# Fitting an antibody to the helices of a Robiginitomaculaceae toxin

The helical surface of this Robiginitomaculaceae toxin posed a problem of mixed chemistry. Hydrophobic side chains lay close to acids, histidines and an arginine, so an antibody had to cover the greasy parts without stranding the polar groups beside them.

Toxin sequence, possibly a single domain: MAAPIFSPAAQADIEDIYHYTLQNWGIEQAEKYIRALGASCHDLGYGSKRGLDVGNIRPGYKKLSCGSHFIFFKVTDTEKTEIIRILHQSMDVDRHL

Starting antibody Fv: VH: QVQLVQSGAEVKKPGSSVKVSCKASGGTSTYLRISWVRQAPGQGLEWMGWIYISRGVTNYAQKFQGRVIITADESSNTAYMELNSLKSEDTAVYYCAKDSDRIILTSDGGVYDWAEIWGQGTMVTVSS VL: DIVLTQTPLSLPVSLGDQASISCRSSQSLVDSNGNNFLHWYLQKPGQSPKLLIYKASNRASGVPDRFSGSGSGTDFTLKISRVEAEDLGVYFCSQSLERPPTTFGAGTKLELK

HC and LC denote the antibody's heavy and light chains, and numbering is sequential along each chain. Nothing was measured in a lab: every structure and every outcome was a computed prediction.

At the start, HC I103 and L105 in CDR-H3 covered a hydrophobic patch that included the toxin's F6, I14, Y18, I34 and L37. CDR-H1 and CDR-H2 met the stretch from toxin D16 to I27, while LC R99 formed a salt bridge with toxin E31. Each step was compared with the baseline, the best design so far, and its substitutions were kept only if it scored higher.

## CDR-H3 and the hydrophobic patch

Step 1, HC G109F in CDR-H3, scored below the baseline. The glycine had only grazed toxin R35, whereas phenylalanine reached the toxin's F6, I14, I34, L37, G38 and C41. However, HC L105 lost its contacts with toxin I34, L37 and G38. The ring seemed to compete for a surface that leucine already covered.

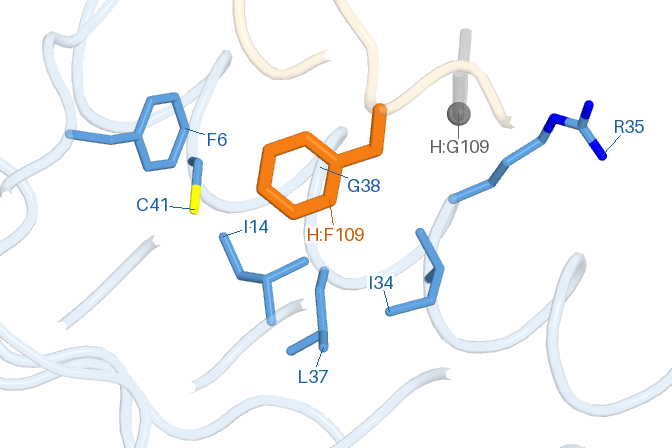
HC G109F near toxin F6, I14, I34, R35, L37, G38 and C41, with the old side chain in gray, the new one in orange and toxin residues in blue. Here and below, any dashes link polar atoms that lie close in one sampled model; the description keeps to bonds found in a majority of the models.

Step 2 combined HC Y31K in CDR-H1 with HC I103D and S107K in CDR-H3, and scored far below the baseline. HC Y31 had hydrogen-bonded to toxin D16 and rested on H19, HC I103 had lain against toxin I14, E15 and Y18, and HC S107 had touched toxin H42. The new complex could not be modelled reliably. Placing aspartate on a hydrophobic surface beside a glutamate was a plausible cause, though it was not tested alone.

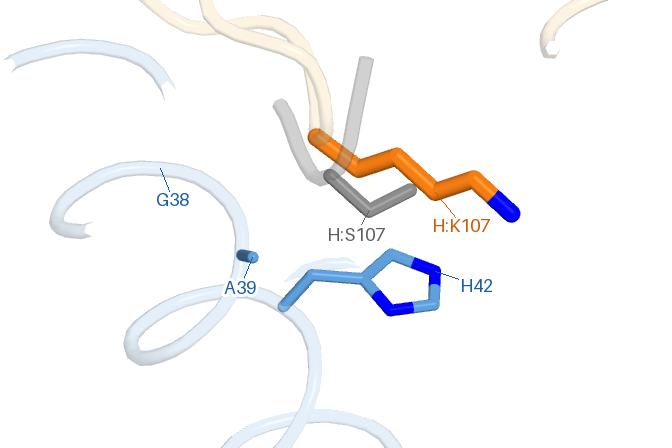
HC S107K with toxin G38, A39 and H42.

In step 3, HC S107P scored level with the baseline. Proline kept the contact with toxin H42 and added A39. The loop apparently accepted a rigid ring here, but the extra contact brought no clear benefit.

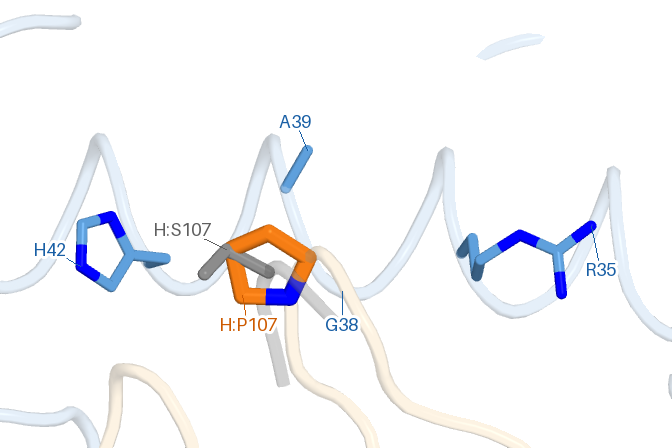
HC S107P beside toxin R35, G38, A39 and H42.

Step 4 tried HC S107K alone and also left the score about unchanged. Lysine touched toxin A39 and H42, as proline had, suggesting a tolerant position. The drop in step 2 therefore probably involved HC Y31K, I103D or the combination.

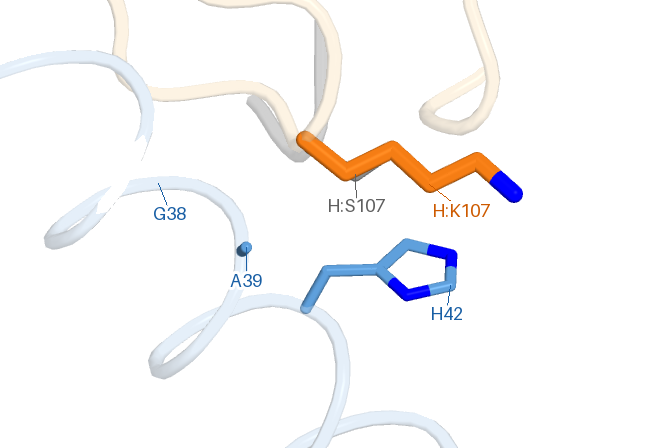
HC S107K near toxin G38, A39 and H42.

## Around the toxin's E15, D16 and R35

Step 5 paired HC D101Y in CDR-H3 with LC E98S in CDR-L3 and was predicted to improve binding. Neither acid had made a stable contact with the toxin. HC Y101 now packed against toxin H19 and hydrogen-bonded to both E15 and H19, while LC S98 found no steady partner. HC Y31 also gained contact with toxin E15, although HC I103 lost a backbone hydrogen bond to toxin Q11.

Tyrosine offered a ring for the histidine and a hydroxyl for polar bonding, and removing two negative charges may also have suited this acid-rich site. The two effects could not be separated, and both substitutions entered the baseline.

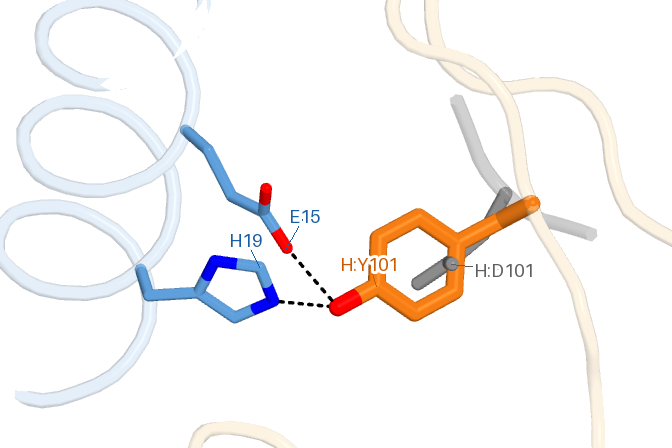
HC D101Y with toxin E15 and H19.

HC G109Y, in step 6, was predicted to impair binding. In the new baseline, the glycine backbone hydrogen-bonded to toxin R35, but tyrosine made no lasting contact. HC D108 picked up a backbone bond to R35, and HC I103 regained its bond to toxin Q11. Meanwhile, HC Y31 and Y101 lost interactions with toxin E15, and HC S107 left toxin A39. Such scattered changes suggested that the loop had shifted to accommodate the ring.

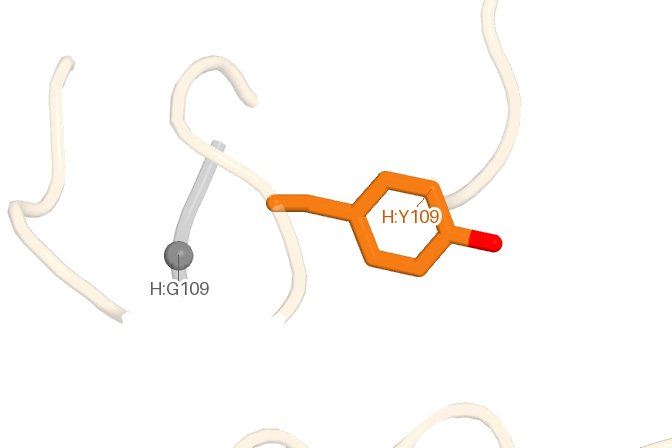
HC G109Y, with no toxin residue close enough to be drawn.

Step 7, HC Y31F, scored below the baseline. Without the hydroxyl, the ring still lay against toxin H19 but lost its hydrogen bond to D16 and its contact with E15. HC Y52 also lost its packing on toxin H19, and HC Y101 its bond to toxin E15, while HC S107 regained toxin H42. The hydroxyl appeared to help anchor this cluster.

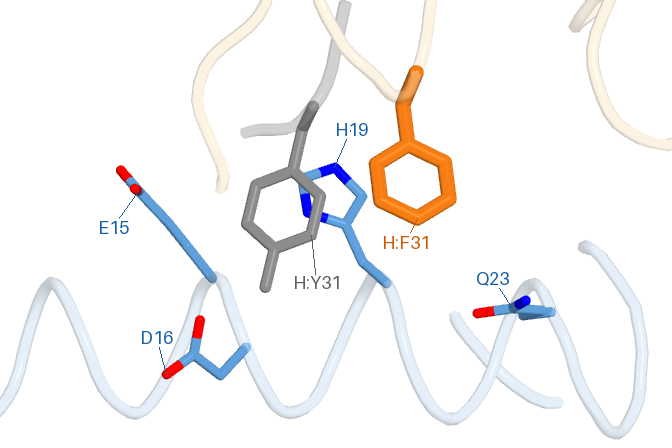
HC Y31F among toxin E15, D16, H19 and Q23.

## The polar edges of the interface

Step 8 brought together HC R55N in CDR-H2, HC S107P in CDR-H3 and LC R99G in CDR-L3, and scored above the baseline. HC N55 kept the contact with toxin Q23, and HC P107 covered toxin H42 as well as A39. LC R99 had formed a salt bridge with toxin E31, but had also sat near the like charge of toxin R35. Glycine removed both interactions, and neighboring LC S98 gained a hydrogen bond to E31.

Relief of that repulsion may have outweighed the lost salt bridge. Proline alone had been neutral earlier, which pointed toward the arginine replacements without isolating either. All three were carried forward.

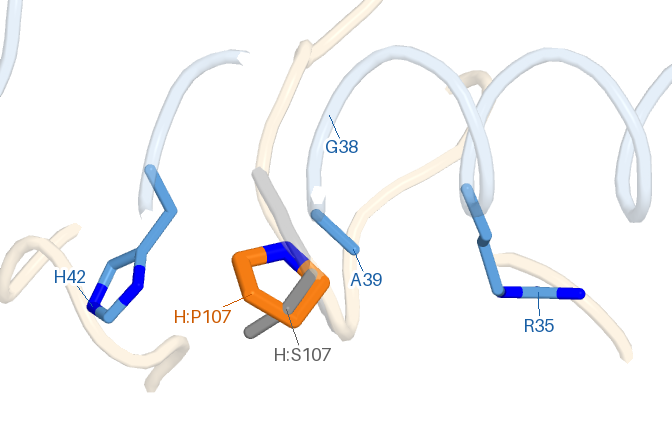
HC S107P alongside toxin R35, G38, A39 and H42.

With HC Y31R and LC S98P, step 9 scored about the same as the baseline. HC R31 formed a salt bridge with toxin D16 and stayed against H19, while LC P98, lacking a hydroxyl, gave up the bond to toxin E31. The contact of HC N55 with toxin Q23 and the bond from HC Y101 to toxin E15 also disappeared. Arginine seemed a workable partner for D16, though gains and losses may have cancelled.

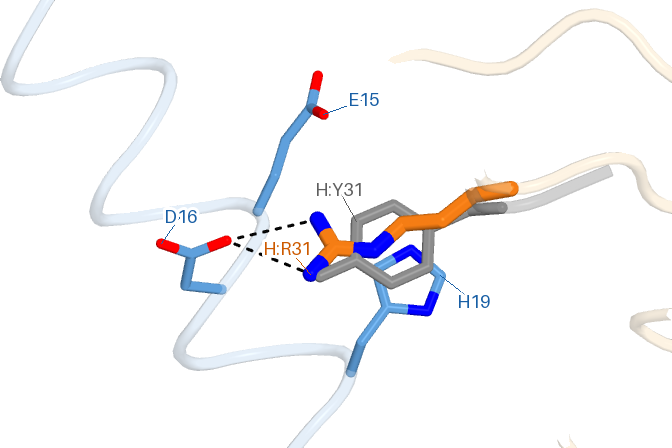
HC Y31R with toxin E15, D16 and H19.

Step 10, HC G109R, was predicted to impair binding. The backbone hydrogen bond to toxin R35 gave way to a marginal contact. Like charges may have contributed, but uncharged rings had also fared poorly here. The simpler inference was that the loop needed glycine's small size or flexibility.

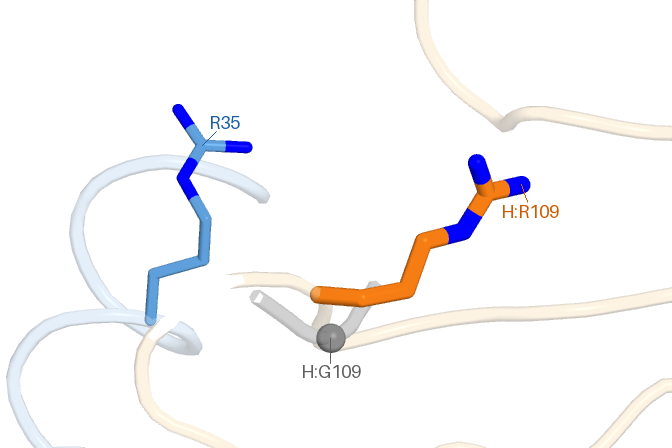
HC G109R near toxin R35.

## The surface from Y18 to I27

Step 11 made HC W50V in CDR-H2 and HC I103V in CDR-H3, and the design fell far below the baseline. HC W50 had leaned on toxin I27, and HC I103 on toxin I14, E15, Y18 and I34. No dependable binding arrangement emerged afterwards. Both replacements were hydrophobic but smaller, so lost packing volume was a likely cause, at either position or both.

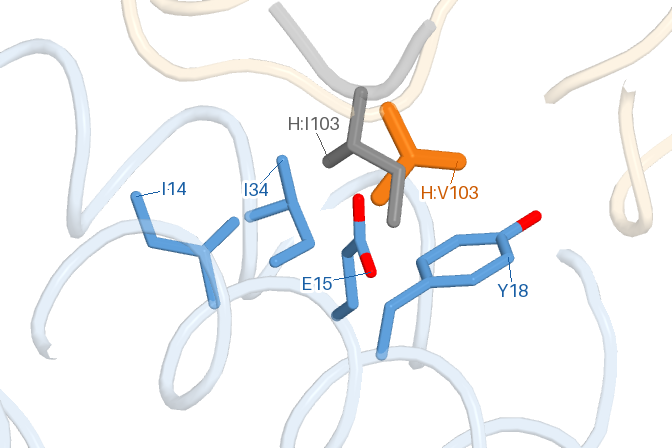
HC I103V with toxin I14, E15, Y18 and I34.

In step 12, HC V111Y in CDR-H3 scored below the baseline. Valine had packed against toxin Y18, whereas tyrosine only brushed Y18 and E31. The hydrogen bonds from HC G109 to toxin R35 and from LC S98 to toxin E31 were lost too. The long, rigid aromatic side chain probably fitted this space poorly.

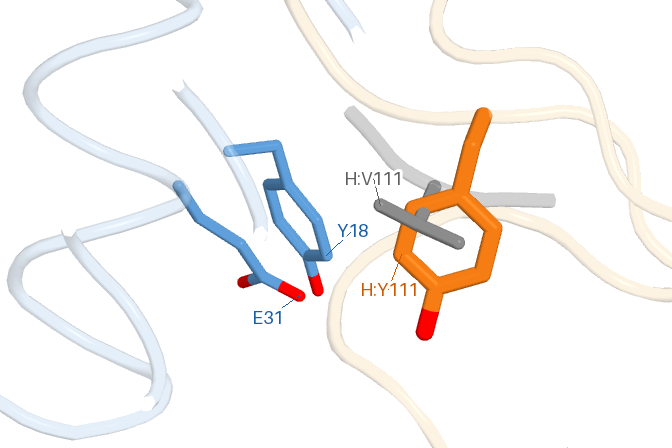
HC V111Y near toxin Y18 and E31.

Step 13 coupled HC Y52N in CDR-H2 with LC N33Y in CDR-L1 and was predicted to impair binding. HC Y52 had covered toxin H19 and L22, but asparagine scarcely reached H19. LC Y33 added contacts with toxin A3 and H42 where there had been no steady ones. HC Y101 gained packing on toxin H19, and HC G109 lost its bond to toxin R35. The new peripheral contacts may have failed to repay the loss of the HC ring, although neither substitution was tested separately.

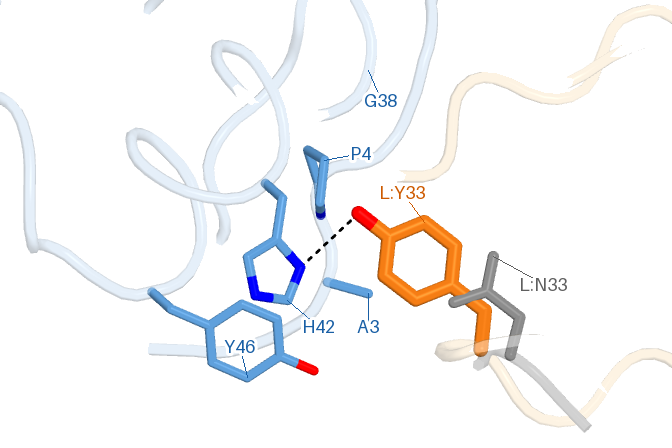
LC N33Y with toxin A3, P4, G38, H42 and Y46.

Step 14, HC W50L, scored below the baseline. Leucine hardly reached toxin I27. HC V57 picked up that contact and HC Y52 engaged toxin Y18, but the bonds from HC Y101 to toxin E15 and from LC S98 to toxin E31 vanished. Tryptophan's bulk may have held the surrounding loops in position.

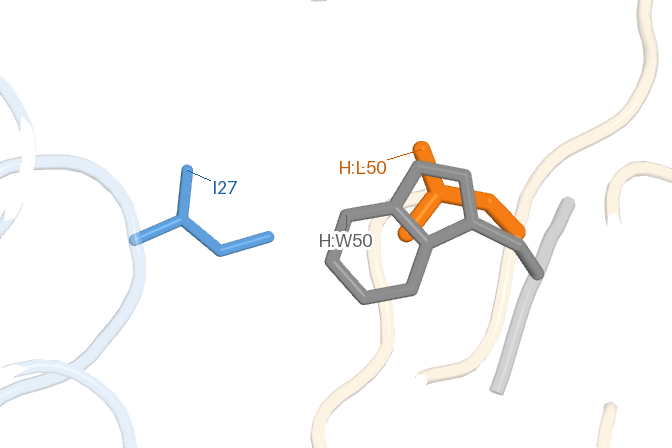
HC W50L beside toxin I27.

## Around the toxin's H19 and E31

Step 15 introduced HC Y31S, Y101A and I103L, and was predicted to impair binding severely. HC S31 lost toxin E15 and D16 and barely met H19, while HC A101 made neither of the former hydrogen bonds to toxin E15 and H19. LC S98 also lost its bond to toxin E31. Since HC L103 kept all of isoleucine's partners, the missing tyrosines were the likelier cause.

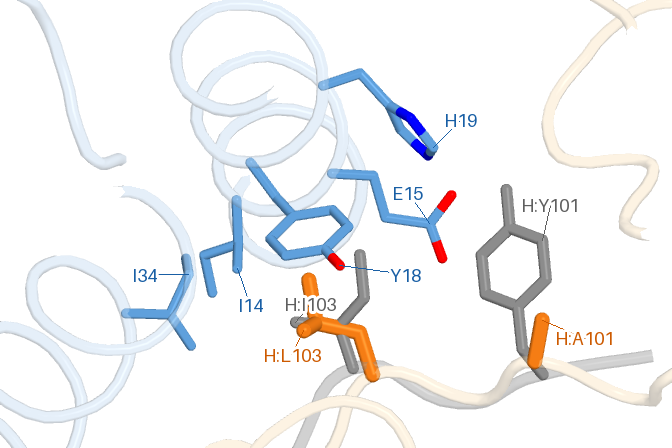
HC I103L and Y101A with toxin I14, E15, Y18, H19 and I34.

Step 16, comprising HC Y52T and V57I in CDR-H2 and HC P107K in CDR-H3, scored far below the baseline. HC T52 lost toxin L22 and only skimmed H19. HC I57 kept toxin L22 and added Q23, HC K107 kept toxin H42 but lost A39, and HC G109 no longer bonded to toxin R35. Lysine had been tolerated earlier, so the loss of HC Y52, shared with step 13, was the leading suspect.

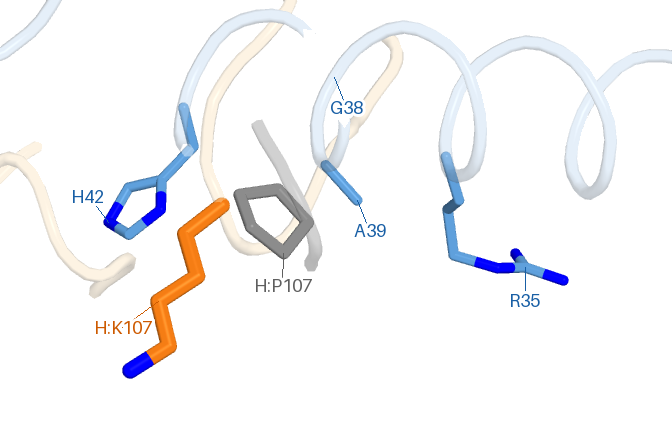
HC P107K near toxin R35, G38, A39 and H42.

HC V111L, in step 17, scored above the baseline and was kept. Leucine preserved the packing against toxin Y18, and its backbone gained a hydrogen bond to toxin E31. HC Y52 took over hydrogen bonding to toxin H19 from HC Y101, which now packed against that histidine. Leucine's modest extra reach may have seated the loop in a way that tyrosine's rigid bulk could not.

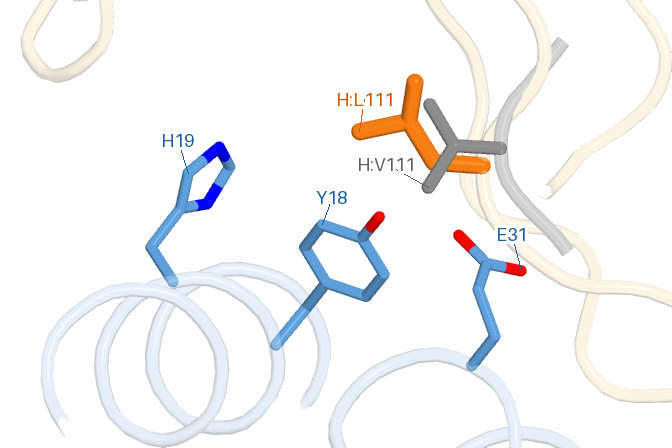
HC V111L with toxin Y18, H19 and E31.

## The assembled interface

The best design came from step 17 and carried HC R55N, D101Y, S107P and V111L with LC E98S and R99G. It scored far above the starting antibody, and its interface was predicted with confidence.

Final Fv: VH: QVQLVQSGAEVKKPGSSVKVSCKASGGTSTYLRISWVRQAPGQGLEWMGWIYISNGVTNYAQKFQGRVIITADESSNTAYMELNSLKSEDTAVYYCAKDSYRIILTPDGGLYDWAEIWGQGTMVTVSS VL: DIVLTQTPLSLPVSLGDQASISCRSSQSLVDSNGNNFLHWYLQKPGQSPKLLIYKASNRASGVPDRFSGSGSGTDFTLKISRVEAEDLGVYFCSQSLSGPPTTFGAGTKLELK

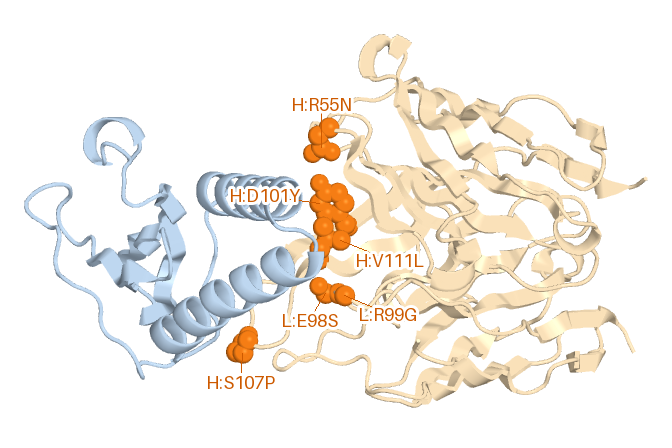
The whole final complex, with the toxin in pale blue, the antibody in pale orange and side chains that differ from the start as orange spheres.

## What this toxin wants from a binder

The predictions favored an aliphatic core in CDR-H3: HC I103 and L105 on the patch around toxin I14 and I34, and leucine at HC 111 against toxin Y18. Beside it they favored tyrosines at HC 31, 52 and 101, combining ring packing on toxin H19 with hydrogen bonds to D16, H19 and E15. Arginine was a possible alternative at HC 31.

Glycine was preferred at HC 109, where its backbone met toxin R35. Tryptophan was preferred at HC 50, even though it was not among the final contacts. HC 107 tolerated varied side chains, and small neutral residues at LC 98 and 99 suited the area around toxin E31 and R35, though they were only tested alongside other changes.

The predictions argued against bulk at HC 109, tyrosine at HC 111, a smaller residue at HC 50 and phenylalanine at HC 31. Less directly, they disfavored charge at HC 103 and the loss of the rings around toxin H19. New contacts were of little value when they came at the expense of this core.